Side-chain substitutions in a minibinder against an acetyltransferase

The target is an acetyltransferase, or possibly one domain of it: MIGDRSLLFNQVIIQEGTALGMECVVEDRARIGYGCVIGDRTRVVHGAYICDRVTIGADACVAGFVCDATVIGDRATVMGELVHEYTSPHLGWWGVDEEPPVVEADSVVGFGARVVGGVRIGPRSYVAAGAVVTKNVPSEHVVTGVNVHTPIGEWPGKRLSALIEHWTAPRPMR

The starting binder is a helical protein of 68 residues: GEERFLVDEVVEFLDRRYGSSPHGRFYLQFLSVDREIAAADSEDESVTREQLATLLGYFLEMVDASER

Predicted structure:
């Protein structure tokens, strides 16, 4: 099911059972797996690989690789890779026994960042470019390096603060 | 020692080249934040050559592909 005014660009693959909301954009060569639910006005960036049973909220922007059953909240931006942590060499190829990542609302998973396993990225958090996340991130934190968490309120730079303030401001009504 | 770079000039160039498109503006805001983060321990807001190359590589990969 594809909602009104959604745009599908060239060479897009959308598997059975997936539903897109209204005014979505699925860019060239993006792939969306089986049974996904994607909210209104969400953009699936060119070449993105979204696996099965993924839920993405409204107004999100998703690129890179998103493993099965991942949950991505409203207004989140995912530019990195979200993968399962396979804790056992069990024979199950499907990966259904592993907890998926959860990216809560208004968070950013930055360029080339890697989120591994059933961890939760709390709302309004920023995972810096190239960071590696294998532990839960509290809300309103910056993640750098490997699991280095810093509260956003302790962050001295103005550019991050400006981004977050714009995010949380009420949107103008039309 | 290691060569360090003030990133403002590079960001200004990228803004002139890509700042007129919605994709460019969208990704530039995150590049700007990640540059600030990379330079956080520097008093003069500089980054190393390796940090700069990494950030530019990620940015260009996203923007070039999106602008086709």
């Amino acid at each position: 099911m594809i909602g009104d005014r959604s745009l599908l660009f060239n060479q897009v693959i959308i598997q059975e059972g997936t539903a897109l909301g209204m005014e979505c954009v699925v860019e060239d060569r993006a792939r969306i797996g089986y049974g996904c639910v994607i909210g209104d006005r969400t953009r699936v960036v060119h070449g993105a690989y979204i696996c099965d049973r993924v839920t993405i909220g409204a107004d999100a922007c998703v690129a890179g690789f998103v493993c099965d059953a991942t949950v991505i909240g409203d207004r989140a931006t995912v530019m990195g890779e979200l993968v399962h942590e396979y804790t056992s060499p069990h024979l199950g190829w499907w990966g259904v026994d592993e907890e998926p990542p959860v990216v809560e609302a208004d968070s950013v998973v930055g360029f080339g960042a890697r989120v591994v396993g059933g961890v939760r990225i709390g709302p309004r958090s920023y995972v810096a470019a190239g960071a590696v996340v294998t532990k839960n991130v509290p809300s309103e934190h910056v993640v750098t390096g490997v699991n280095v968490h810093t509260p956003i309120g302790e962050w001295p730079g103005k550019r991050l603060s400006a981004l977050i303030e714009h995010w949380t401001a009420p949107r103008p009504m039309r | 020692g290691e060569e360090r770079f003030l990133v403002d000039e590079v960001v200004e160039f990228l803004d002139r080249r890509y700042g007129s498109s919605p994709h460019g503006r969208f990704y530039l805001q995150f590049l700007s934040v990640d540059r600030e983060i990379a330079a956080a321990d520097s008093e003069d807001e500089s980054v190393t050559r390796e940090q700069l190359a990494t950030l530019l590589g990620y940015f260009l990969e996203m923007v070039d592909a999106s602008e086709r």

The site on the target is built mostly from loops, including Cys61, Met79, Phe111 and Tyr126, alongside a helical stretch containing Arg159 and Leu163. Every structure and binding outcome here is computed, not measured. Each mutant is compared with the parent sequence, the best design up to that point. The starting binder cannot be reliably placed on the target.

If p.Phe26Tyr + p.Tyr27Phe + p.Tyr58Trp goes ahead, the parent sequence is predicted to be outperformed. A defined complex appears. On binder helix 2, Tyr26 hydrogen-bonds to target Thr77, and Phe27 meets target Cys61, Met79 and Phe111. On helix 3, Trp58 lies over target Phe111, Gly112, Ala129 and Gly130, whose small residues plausibly leave room for a broad ring. Credit cannot be divided, and all three substitutions carry forward.

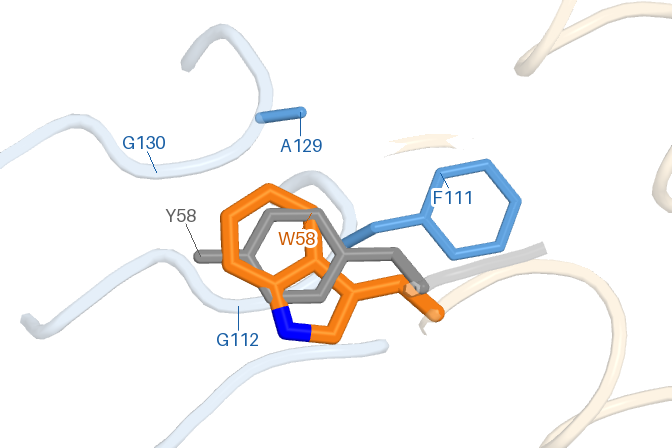
The p.Tyr58Trp substitution beside target Phe111, Gly112, Ala129 and Gly130, with the old side chain gray, the new one orange and target residues blue. The close-ups each come from a single predicted structure, whose polar contacts are dashed; the text goes by what most predictions agree on, which may be fewer bonds.

The p.Phe30Tyr + p.Val33Gln + p.Phe59Val mutant is predicted to be far less able to bind, and has no reliable placement. In the parent, binder Phe30 nestles among target Met79, Val108, Phe111, Tyr126 and Leu163, while binder Val33 touches target Tyr126, Leu160 and Leu163. Polar groups may suit this greasy surface poorly. Binder Phe59 only grazed the target.

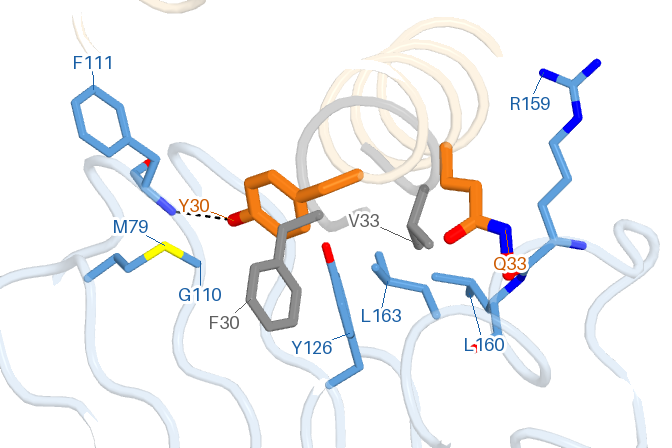
The p.Phe30Tyr + p.Val33Gln substitutions near target Met79, Phe111, Tyr126 and Leu163.

The modeled complex suggests that p.Ser32Ala + p.Ser66His tightens binding. Binder position 32 trades a hydrogen bond to target Arg159 for simple contact, His66 stays free of the target, and binder Phe27 loses target Phe111. These contacts do not explain the gain, though alanine generally stabilizes helices. Both substitutions join the parent sequence.

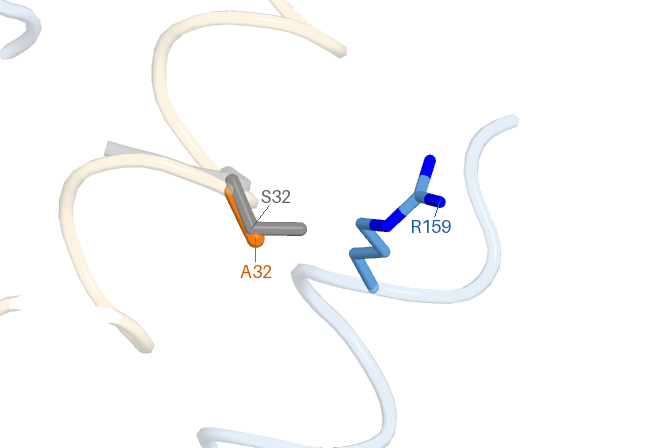
The p.Ser32Ala substitution beside target Arg159.

Swap in p.His23Trp + p.Phe30Thr + p.Val33Leu and the expected result is a much weaker binder, with no dependable complex. Threonine cannot fill the space of binder Phe30, and leucine may crowd position 33. Binder His23, which touched target Arg43, changes too, so the cause remains uncertain.

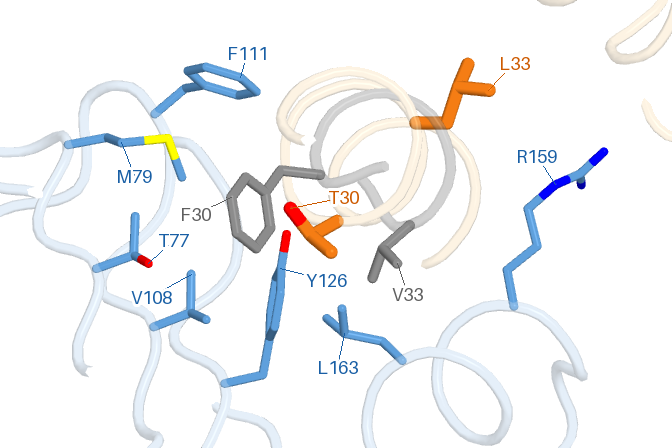
The p.Phe30Thr + p.Val33Leu substitutions, overlaid on the parent's pose, near target Met79, Phe111, Tyr126 and Leu163.

With p.Tyr26Lys + p.Glu61Phe + p.Met62Ile, the parent sequence is predicted to remain by far the better binder. The mutant finds no settled position. It replaces binder Tyr26 at target Thr77, binder Glu61 with its backbone hydrogen bond to target His46, and binder Met62, which rested against target Ala63, Met79 and Phe111. Any of these could matter.

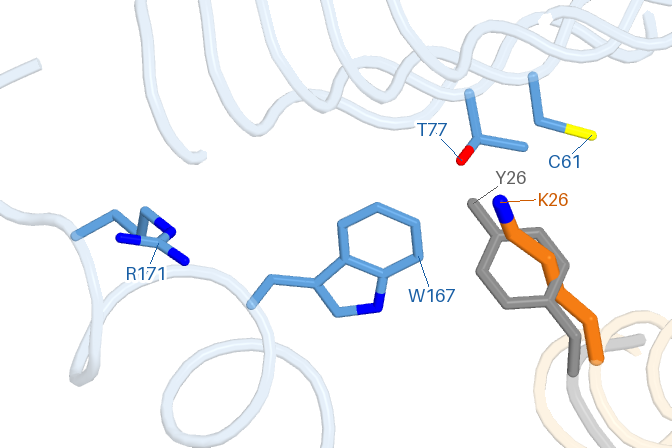
The p.Tyr26Lys substitution near target Cys61, Thr77, Trp167 and Arg171.

The p.Phe30Leu + p.Leu31Val mutant is expected to be less able to bind. Binder Leu30 keeps target Val108 and Leu163 but loses Thr77, Met79, Phe111 and Tyr126, and binder Asp34 also lets go of Tyr126. Since binder Leu31 hardly reached the target, the missing ring is the likelier cause: hydrophobicity alone seems insufficient at position 30.

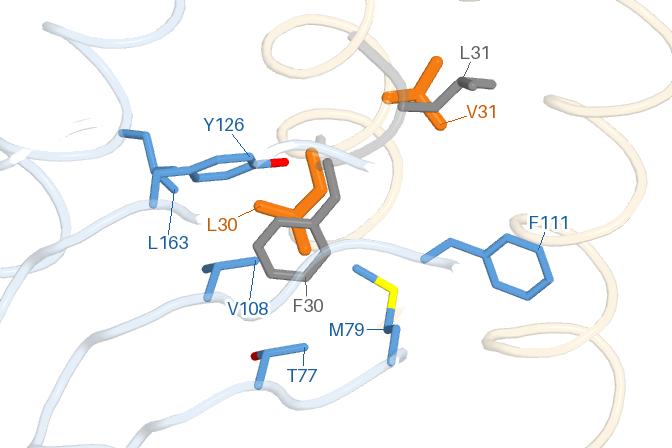
The p.Phe30Leu + p.Leu31Val substitutions near target Met79, Val108, Phe111 and Tyr126.

Modeling suggests that p.Ile37Lys greatly loosens binding, leaving no trustworthy complex. Binder Ile37, on helix 2, sat against target Tyr126, Ala128 and Trp155. Lysine probably brings a charge into a nonpolar niche where it cannot stay hydrated.

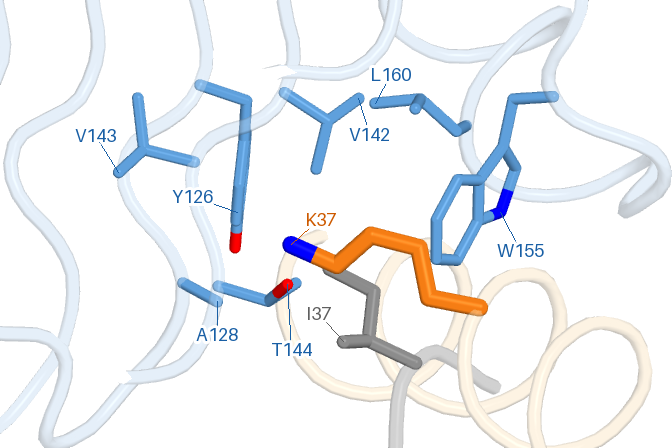
The p.Ile37Lys substitution, overlaid on the parent's pose, near target Tyr126, Ala128 and Trp155.

Swap in p.Val33Phe + p.Glu36Trp + p.Glu61Asn and the binder is predicted to end up far weaker, without a clear placement. Binder Glu36 hydrogen-bonded to target Trp155 and to the backbone of Lys158, Arg159 and Leu160. Backbone amides at the start of a helix welcome a carboxylate, which tryptophan cannot imitate. Bulk at position 33 or the change at 61 may also contribute.

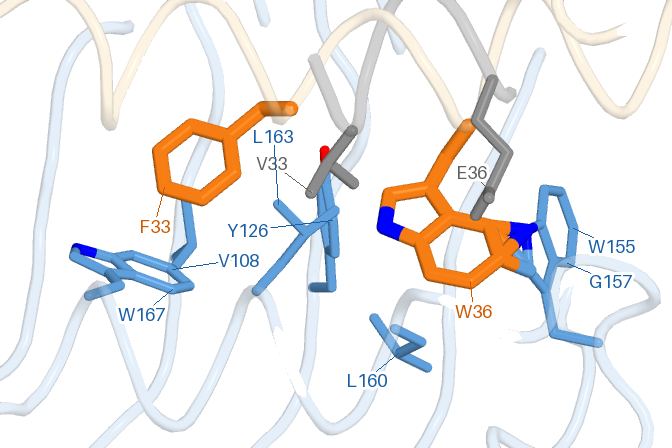
The p.Val33Phe + p.Glu36Trp substitutions near target Tyr126, Trp155, Leu160 and Leu163.

If p.Tyr26Val + p.Glu36His + p.Arg68Asn goes ahead, the parent sequence is expected to stay far ahead. No reliable complex forms in the model. Binder Arg68 was peripheral, so suspicion falls on the lost ring at position 26 and the lost carboxylate at 36.

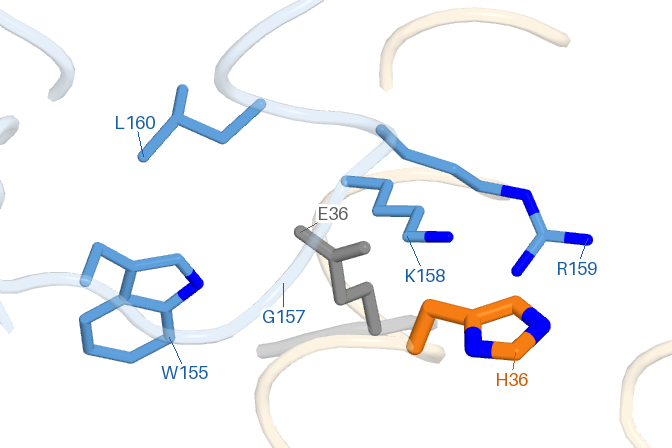
The p.Glu36His substitution, overlaid on the parent's pose, near target Trp155, Lys158, Arg159 and Leu160.

The p.Val33Thr mutant is predicted to be much less able to bind, and cannot be placed with confidence. Threonine has nearly valine's shape, with a hydroxyl replacing a methyl. That suggests the niche between target Tyr126, Arg159, Leu160 and Leu163 needs nonpolar character as well as fit.

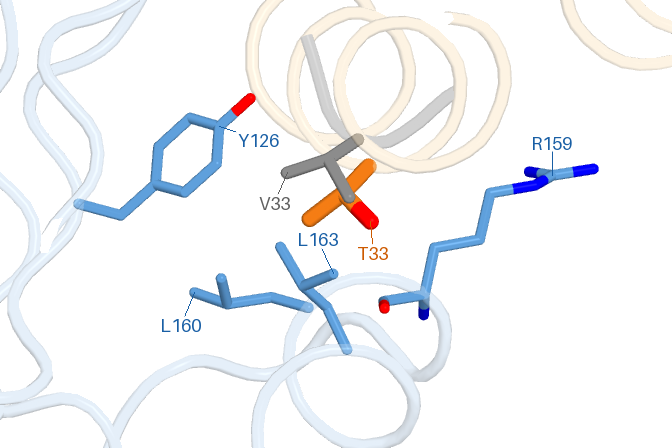
The p.Val33Thr substitution, overlaid on the parent's pose, near target Tyr126, Arg159, Leu160 and Leu163.

The modeled complex suggests that p.Phe27Leu loosens binding. Binder Phe27 pressed against target Cys61 and Met79, whereas leucine only brushes Met79 and Phe111. Binder Met62 picks up target Val45, apparently without making up for the ring's reach.

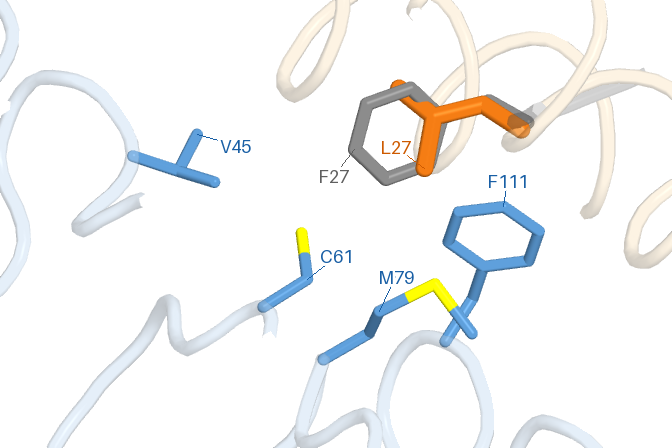
The p.Phe27Leu substitution near target Val45, Cys61, Met79 and Phe111.

Swap in p.Arg35Leu and the prediction is a much stronger binder. Binder Arg35, on helix 2, held its positive charge close to target Arg159. Leucine makes no lasting target contact, so the gain probably comes from relieving repulsion. Binder Asp8 now forms a salt bridge with Arg159, binder Val11 leans against that same arginine, and binder Phe27 regains target Phe111. This mutant becomes the parent sequence.

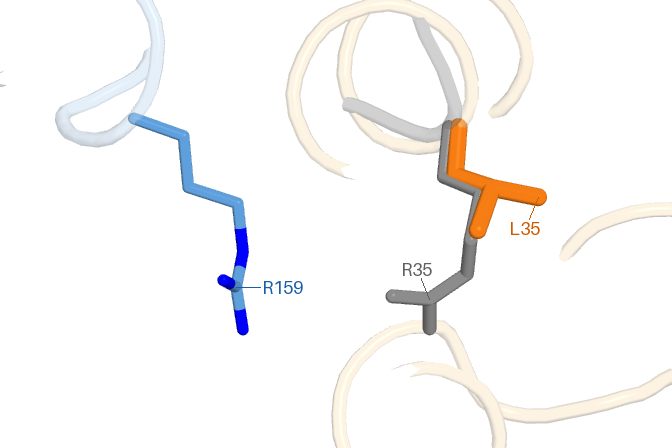
The p.Arg35Leu substitution beside target Arg159.

If p.Glu45Arg goes ahead, the parent sequence is predicted to be roughly matched. Neither side chain at this binder loop position steadily touches the target, which may be why reversing the charge matters little. The parent keeps Glu45.

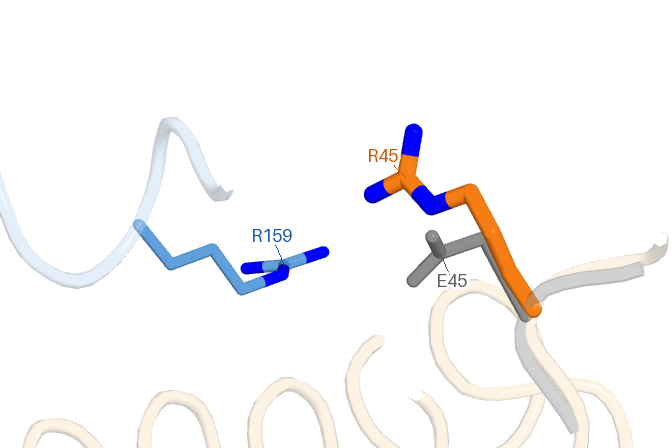
The p.Glu45Arg substitution, shown with target Arg159.

The p.Phe59His + p.Met62Arg + p.His66Thr mutant is expected to be far less able to bind. On helix 3, His59 still touches target Phe111, and Thr66 stays clear. Binder Arg62 gains hydrogen bonds to the backbone of target His46 and Ala63 but abandons Met79, while binder Phe30 loses target Phe111. New polar contacts seem not to repay the disturbed hydrophobic cluster.

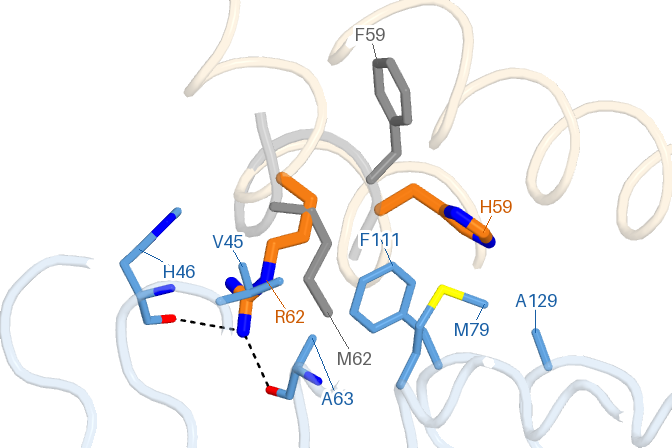
The p.Phe59His + p.Met62Arg substitutions near target His46, Ala63, Met79 and Phe111.

Modeling suggests that p.Phe27Leu + p.Leu31Met + p.Glu36Asp loosens binding. Binder Leu27 again makes only glancing contact, as does Met31. Binder Asp36 gains a salt bridge to target Arg159 but loses glutamate's hydrogen bonds, presumably because it is shorter. Since p.Phe27Leu was already unfavorable alone, aspartate's share is unclear.

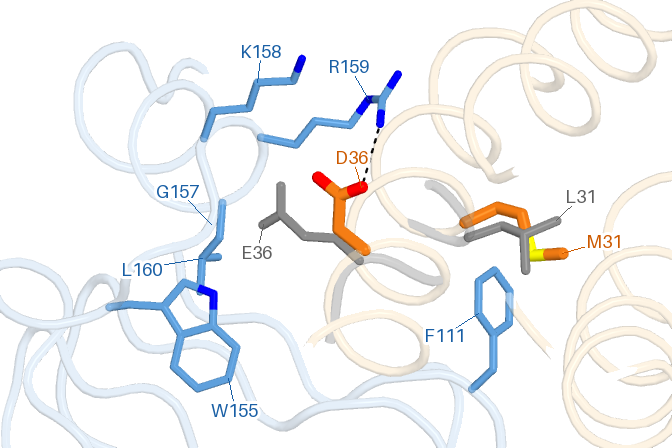
The p.Leu31Met + p.Glu36Asp substitutions near target Phe111, Trp155, Arg159 and Leu160.

Swap in p.Asp8Met + p.Asp34Gln + p.Phe59Met and the binder is predicted to be far weaker, with no well-defined complex. The mutant gives up binder Asp8's salt bridge and replaces binder Asp34, which hydrogen-bonded to target Tyr126 and the Ala129 backbone. It also removes the binder's Phe59 ring from target Phe111. These effects cannot be separated.

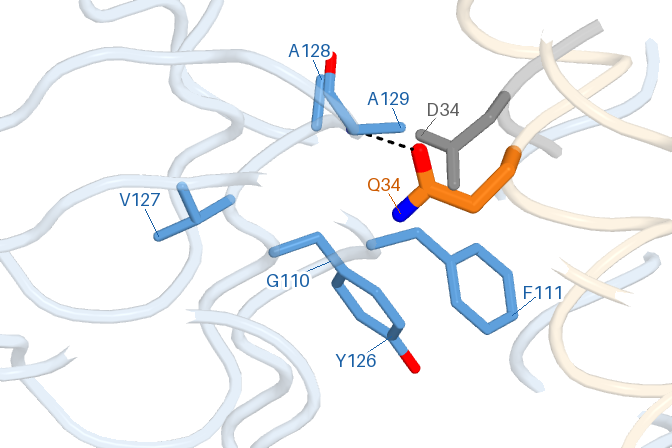
The p.Asp34Gln substitution near target Phe111, Tyr126, Ala128 and Ala129.

With p.Asp8Glu + p.Tyr26Trp, the parent sequence is expected to be about matched. Binder Glu8 scarcely reaches target Arg159. Binder Trp26 loses target Thr77 but keeps Cys61 and adds Pro170 and Met173. The larger ring may compensate, and neither the salt bridge nor the hydrogen bond looks indispensable. The parent is retained.

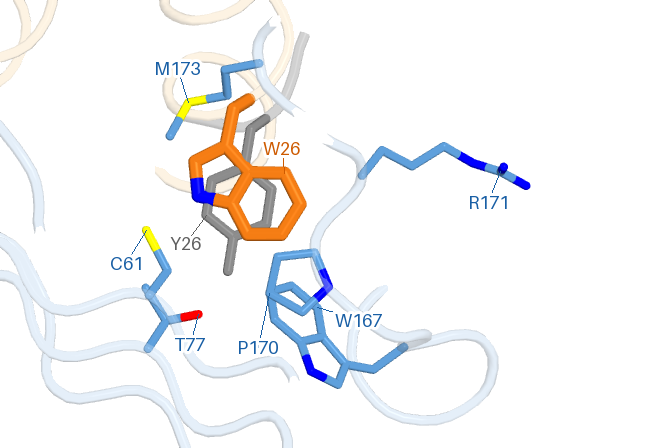
The p.Tyr26Trp substitution near target Cys61, Thr77, Pro170 and Met173.

The p.Tyr26Arg mutant is predicted to be less able to bind. Arginine keeps target Cys61 but loses Thr77, and binder His23 loses its hydrogen bond to target Glu27. Given how tryptophan fared, the missing aromatic surface is a likelier explanation than the missing hydroxyl.

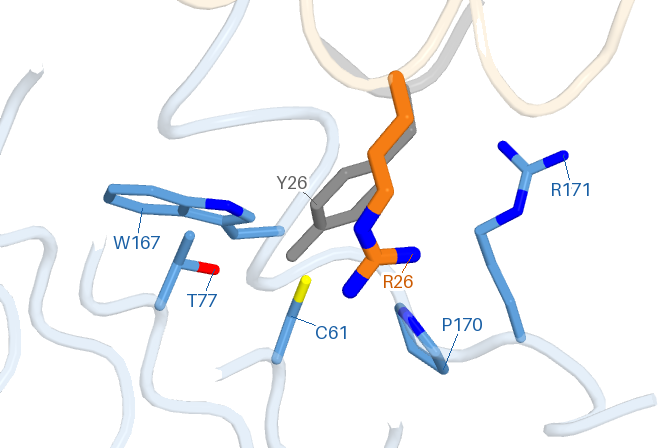
The p.Tyr26Arg substitution near target Cys61, Thr77, Trp167 and Arg171.

The best design carries p.Phe26Tyr + p.Tyr27Phe + p.Ser32Ala + p.Arg35Leu + p.Tyr58Trp + p.Ser66His. It is predicted to bind far better than the starting binder, through a confidently modeled interface.

Its sequence is: GEERFLVDEVVEFLDRRYGSSPHGRYFLQFLAVDLEIAAADSEDESVTREQLATLLGWFLEMVDAHER

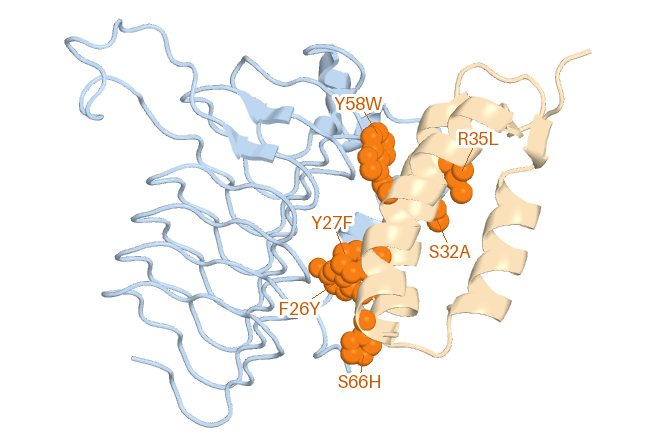
The final complex, with the target pale blue, the binder pale orange and side chains that differ from the start as orange spheres.

The predictions favor a binder whose helix 2 carries most of the interface. They favor aromatic rings at binder positions 26, 27 and 30, covering the target from Cys61 and Thr77 to Met79, Phe111 and Tyr126, and nonpolar Val33 and Ile37 on the surface formed by target Tyr126, Leu160 and Trp155. Binder Asp34 and Glu36 supply carboxylates that reach target backbone, while Trp58, Phe59 and Met62 on helix 3 surround target Phe111, although these five were only changed alongside other substitutions. The predictions argue against shrinking the rings, putting polar groups at 33 or 37, and placing positive charge beside target Arg159, where an uncharged residue at binder position 35 is favored even without a contact of its own.